The starting design was a nanobody with no reliable modelled pose on its target, the N-terminal acetyltransferase NatA. All structures and binding outcomes here were computed, and none was measured.

Target sequence: MNIRNARPEDLMNMQHCNLLCLPENYQMKYYFYHGLSWPQLSYIAEDENGKIVGYVLAKMEEDPDDVPHGHITSLAVKRSHRRLGLAQKLMDQASRAMIENFNAKYVSLHVRKRCPSTMQMGRMPMP

Starting nanobody: QVQLQESGGGLVQPGGSLRLSCAASGLTISDANGSWYRQAPGKERELVATTYGKSDYIQYADSVKGRFTISRDNAKNTVSLQMNSLKPEDTAVYYCNLWTVKRGKLLDYWGQGTQVTVSS

Residues are numbered sequentially along each chain, without an antibody scheme. Every mutation is in the binder and was made on the working design, the best one up to that point.

## Variant 1: K54F

K54F replaced a CDR2 lysine, which had no assignable contacts, with an aromatic ring. It was predicted to make the binder inferior to the starting design. The pose stayed uncertain, so no contact explained the decline.

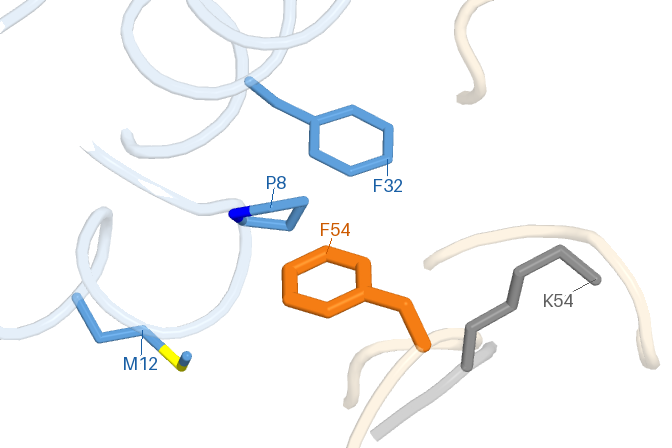
K54F near target P8, M12 and F32, with the old binder laid onto the new pose (old side chain gray, new one orange, target residues blue). The close-ups each come from a single predicted structure, whose polar contacts are dashed; only those that persist from model to model count as bonds in the text.

## Variant 2: D31L, N33D, N97L, R103K

D31L and N33D altered CDR1, and N97L and R103K altered CDR3, all at positions without known partners. Modelling placed the set below the starting design. No dependable pose emerged, and the four effects could not be separated.

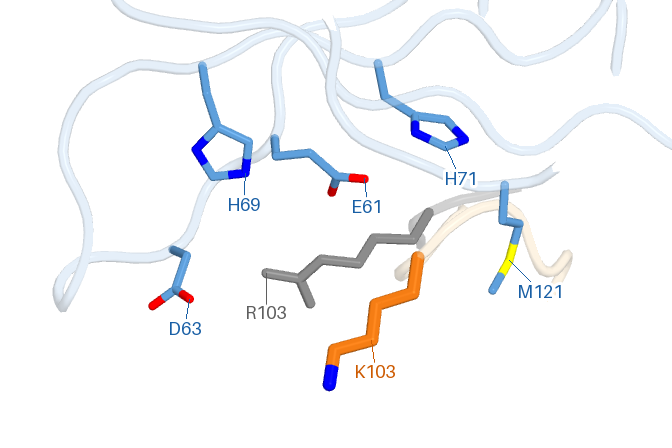
R103K with target E61, D63, H69, H71 and M121.

## Variant 3: G104D

G104D added a carboxylate at a CDR3 glycine with no established contacts. The expected result was improved binding, and this became the working design. The binder now had a credible pose, with D104 forming a salt bridge to target K59. That charge pair probably helped anchor the loop.

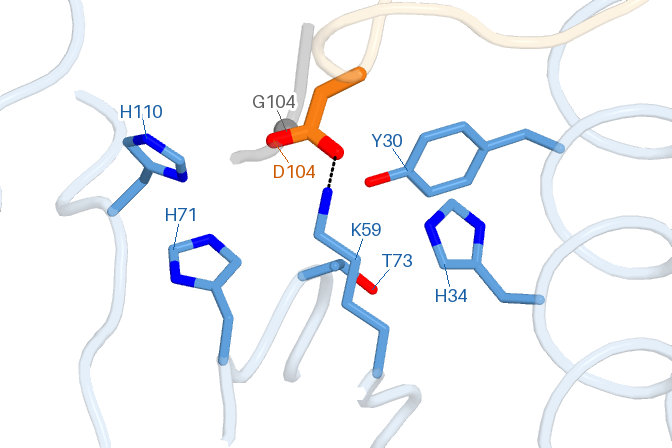
G104D with target Y30, H34, K59, H71, T73 and H110.

## Variant 4: D104N

D104N turned the aspartate paired with target K59 into its neutral amide. The prediction was a large loss of affinity. The pose became uncertain again. Asparagine is nearly the same size, which suggested that the negative charge was what mattered.

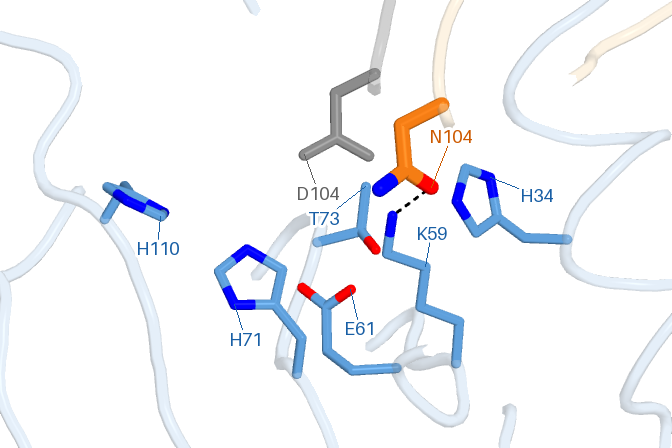
D104N with target H34, K59, E61, H71, T73 and H110.

## Variant 5: V101N

V101N put a polar amide in place of a CDR3 valine that rested against target Y33. The binder was predicted to be far inferior to the working design. It had no settled pose, perhaps because an amide is costly to strip of water and bury against a ring.

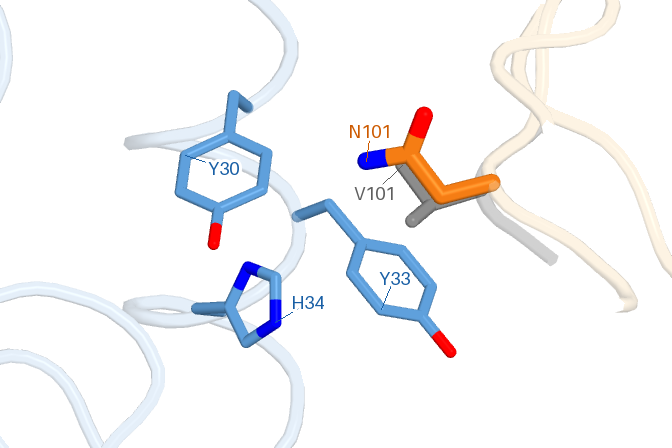
V101N laid onto the earlier design's pose, with target Y30, Y33 and H34.

## Variant 6: N33Q, W99A, V101T, L106A

N33Q lengthened a CDR1 residue that grazed target Y33. In CDR3, W99A removed a ring lying against target K29, V101T added a hydroxyl beside target Y33, and L106A trimmed a leucine touching target Y26 and K29. Modelling put the combination far below the working design. It lacked a reliable pose, plausibly from lost nonpolar surface, though no single mutation could be blamed.

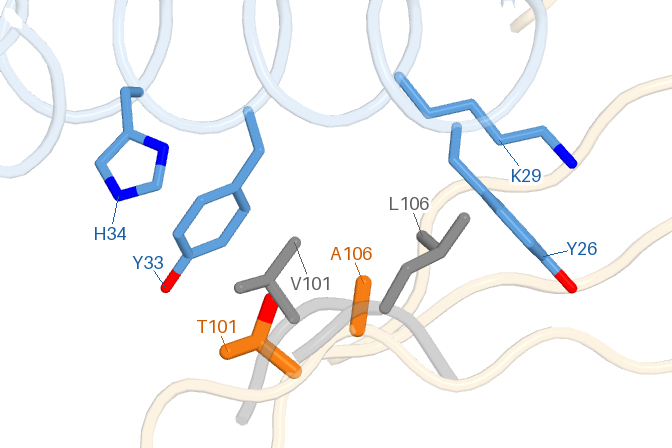
L106A and V101T laid onto the earlier design's pose, with target Y26, K29, Y33 and H34.

## Variant 7: V101F

V101F exchanged the valine on target Y33 for a larger, aromatic side chain. Binding was expected to improve, and the mutation joined G104D in the working design. F101 reached target Y26, K29 and Y30 as well as Y33, apparently filling a tyrosine-lined space that valine had only partly occupied.

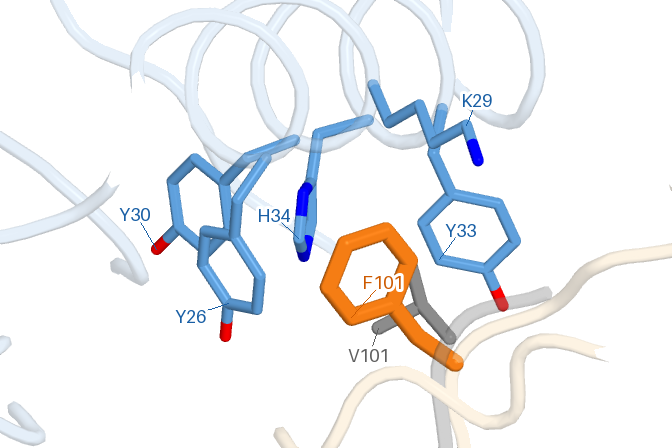
V101F with target Y26, K29, Y30, Y33 and H34.

## Variant 8: L106R

L106R placed a positive charge where leucine met target Y26 and K29. The computed outcome was a steep drop in affinity. No trustworthy pose remained. Arginine probably disturbed the nonpolar contact and was repelled by the target lysine.

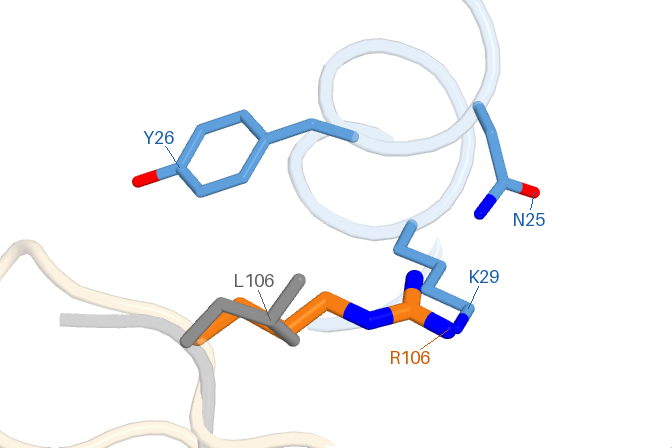
L106R laid onto the earlier design's pose, with target N25, Y26 and K29.

## Variant 9: W99Y

W99Y shrank the aromatic side chain lying against target K29. This was predicted to leave the binder inferior to the working design. Y99 still touched that lysine, but binder D104 lost a hydrogen bond to target H110. The larger indole may have held CDR3 in a better position.

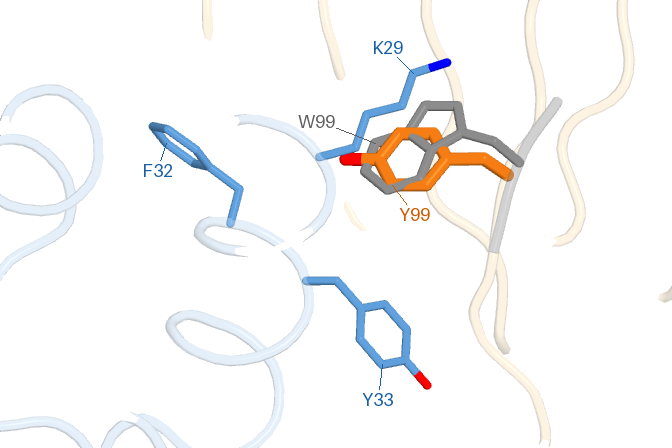
W99Y with target K29, F32 and Y33.

## Variant 10: Y52R

Y52R replaced a CDR2 tyrosine that sat against target F32 and L36. Modelling ranked it far below the working design. The binder could no longer be placed with confidence, probably because a charged group suited those two hydrophobic residues poorly.

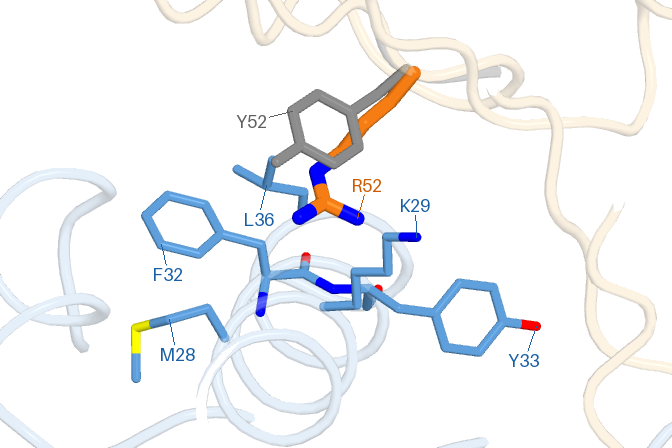
Y52R laid onto the earlier design's pose, with target M28, K29, F32, Y33 and L36.

## Variant 11: T100R

T100R put a long, charged side chain at a CDR3 threonine that only brushed target Y33. The expected result was weaker binding. R100 found no lasting partner, and the hydrogen bond from binder D104 to target H110 disappeared, suggesting that the loop had shifted.

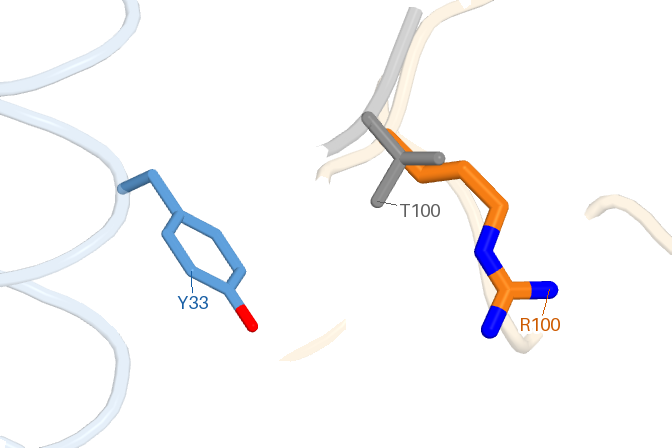
T100R with target Y33.

## Variant 12: N33A, G53P, K54F, L106I

N33A shortened the CDR1 residue grazing target Y33. In CDR2, G53P replaced a glycine with no steady contact, and K54F a lysine lying against target S37. L106I reshaped the CDR3 side chain on target Y26 and K29. The prediction was a large gain in affinity, and all four entered the working design.

P53 lay against target Y33 and S37, with a backbone hydrogen bond to S37, while F54 covered target S37, W38 and E62. A33 and I106 kept their predecessors' contacts. Binder D31 gained a backbone hydrogen bond to target Y33, and binder Y52 also reached that ring. Binder S55 traded side-on contact with target L36 for a hydrogen bond to its backbone, and binder Y57 and Q59 left target F32.

Proline may have stiffened CDR2 in a shape that fitted, but no mutation could be credited alone. K54F had been unfavorable in the starting design, so its effect may have depended on context.

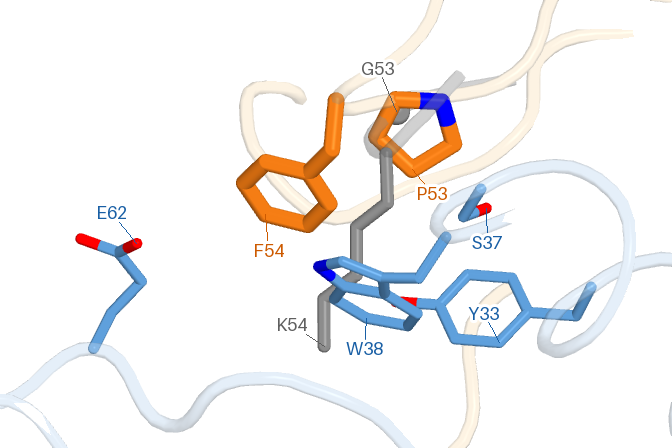
K54F and G53P with target Y33, S37, W38 and E62, the old binder laid onto the new pose.

## Variant 13: A33D, S55Y, Y57R, F101W

A33D added charge at the fringe of target Y33. S55Y replaced the serine bonded to the target L36 backbone, and Y57R a tyrosine on target P8 and L36. F101W enlarged the ring now set among target L22, K29, Y30, Y33 and H34. Together they were predicted to make the binder far inferior to the working design. With no dependable pose, crowding and misplaced charge were both possible causes.

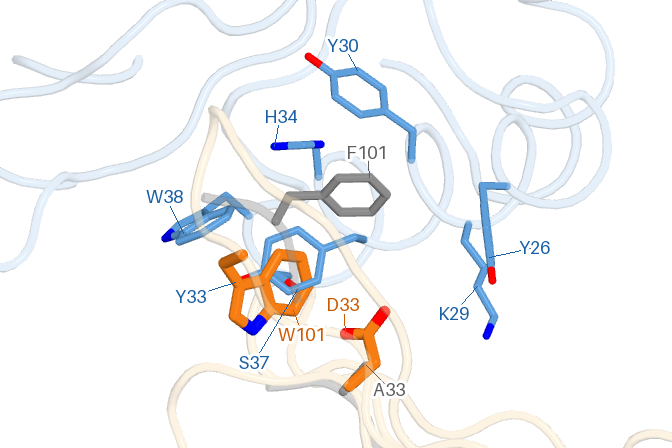
F101W and A33D laid onto the earlier design's pose, with target Y26, K29, Y30, Y33, H34, S37 and W38.

## Variant 14: A33D

A33D was made alone, at the alanine lightly touching target Y33. Modelling placed it far below the working design, with no reliable pose. So slight a contact did not explain this, though a partly buried carboxylate might. This mutation could have sufficed to undo the previous variant.

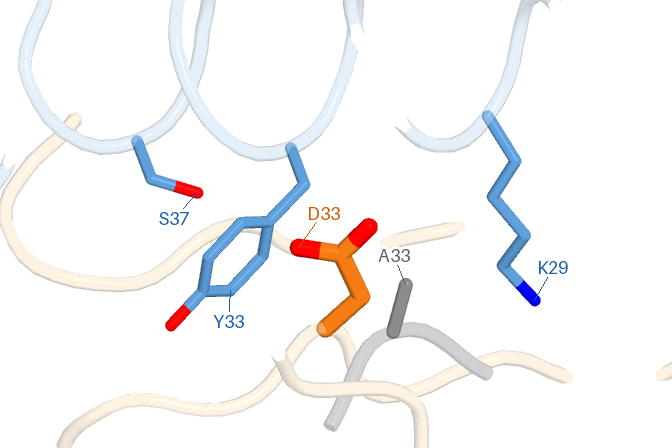
A33D with target K29, Y33 and S37.

## Variant 15: I106R

I106R substituted arginine for the isoleucine against target Y26 and K29. Binding was expected to weaken sharply. The pose became uncertain, as with L106R, again suggesting that a positive charge was unwelcome beside the target lysine.

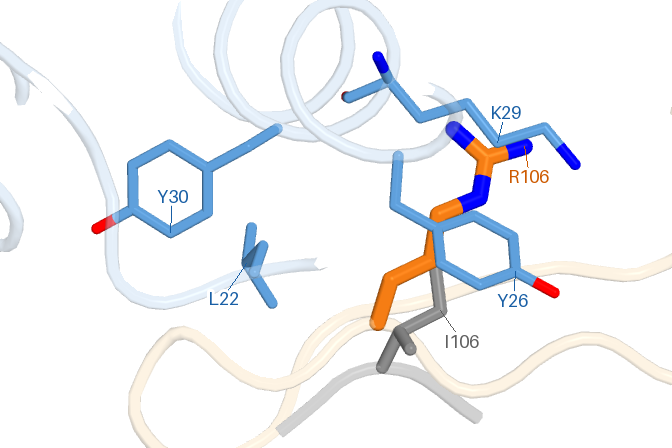
I106R laid onto the earlier design's pose, with target L22, Y26, K29 and Y30.

## Variant 16: S55V, T100S, F101R, D104N

S55V removed the hydroxyl near the target L36 backbone, and T100S trimmed a residue now hydrogen-bonded to target Y33. F101R put charge among the target's tyrosines. D104N neutralized an aspartate that by now had a salt bridge to target R112 and a hydrogen bond to target Y30. The computed outcome was a large loss of affinity, without a settled pose. D104N had been damaging alone and probably contributed.

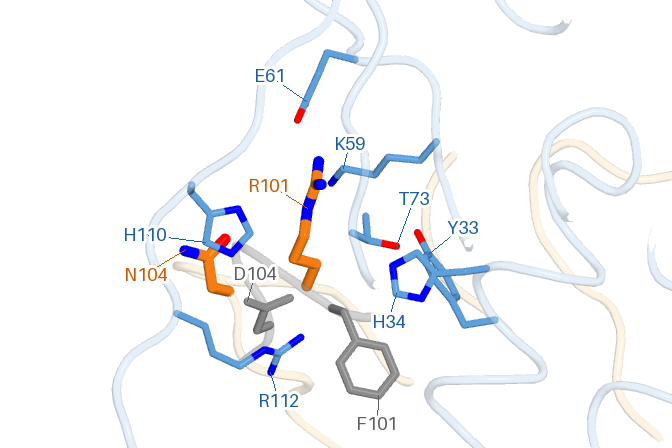
F101R and D104N laid onto the earlier design's pose, with target Y33, H34, K59, E61, T73, H110 and R112.

## Variant 17: Y52A, P53L, S55R, D104E

Y52A removed the ring on target F32, Y33 and L36. P53L and S55R replaced two CDR2 residues beside target S37, and D104E lengthened the acid paired with target R112. The binder was predicted to be far inferior to the working design. No credible pose survived, and the CDR2 changes left it unclear whether glutamate could serve at 104.

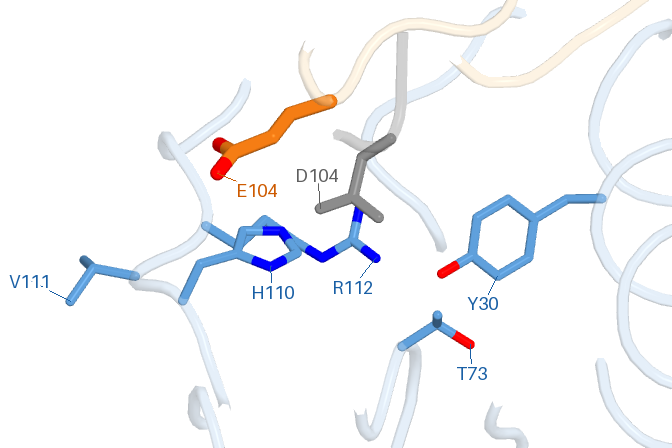
D104E laid onto the earlier design's pose, with target Y30, T73, H110, V111 and R112.

## Variant 18: P53V

P53V replaced the proline that lay against target Y33 and S37. Modelling put it below the working design. V53 kept the Y33 contact and the backbone hydrogen bond to S37 but no longer nestled against that serine. Proline's ring probably fitted more closely or restrained the loop better.

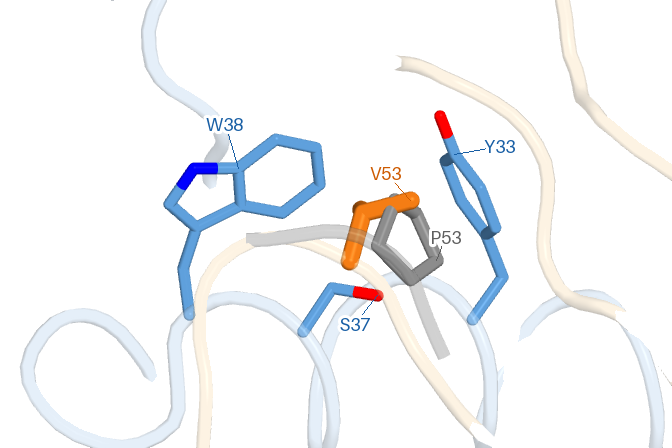
P53V with target Y33, S37 and W38.

## The final design and the target's preferences

Variant 12 was the best overall, carrying N33A, G53P, K54F, V101F, G104D and L106I. It had a confident modelled interface and was predicted to bind far better than the start.

Final sequence: QVQLQESGGGLVQPGGSLRLSCAASGLTISDAAGSWYRQAPGKERELVATTYPFSDYIQYADSVKGRFTISRDNAKNTVSLQMNSLKPEDTAVYYCNLWTFKRDKILDYWGQGTQVTVSS

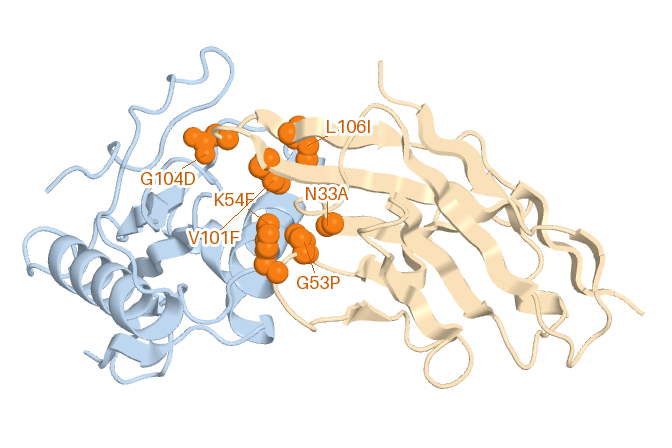
The final complex, with the target pale blue, the binder pale orange and side chains that differ from the start as orange spheres.

The predictions favored covering the target's aromatic-rich helical surface from Y26 to S37, centered on Y33. In binder CDR3, that meant phenylalanine at 101 among the target's tyrosines, tryptophan at 99 against target K29, and leucine or isoleucine at 106. Aspartate at 104 supplied a charge pair, with target K59 at first and R112 in the final model. Binder N97 and D108 also made polar contacts with target K29, though neither was varied alone.

In CDR2, the models favored tyrosine at 52 over target F32 and L36, and proline at 53 beside target S37. F54 reached target W38 and S55 bonded to the target backbone, but their separate contributions to the final design were untested.

The predictions argued against arginine at binder positions 52, 100 and 106, aspartate at 33, asparagine at 101, and loss of the negative charge at 104.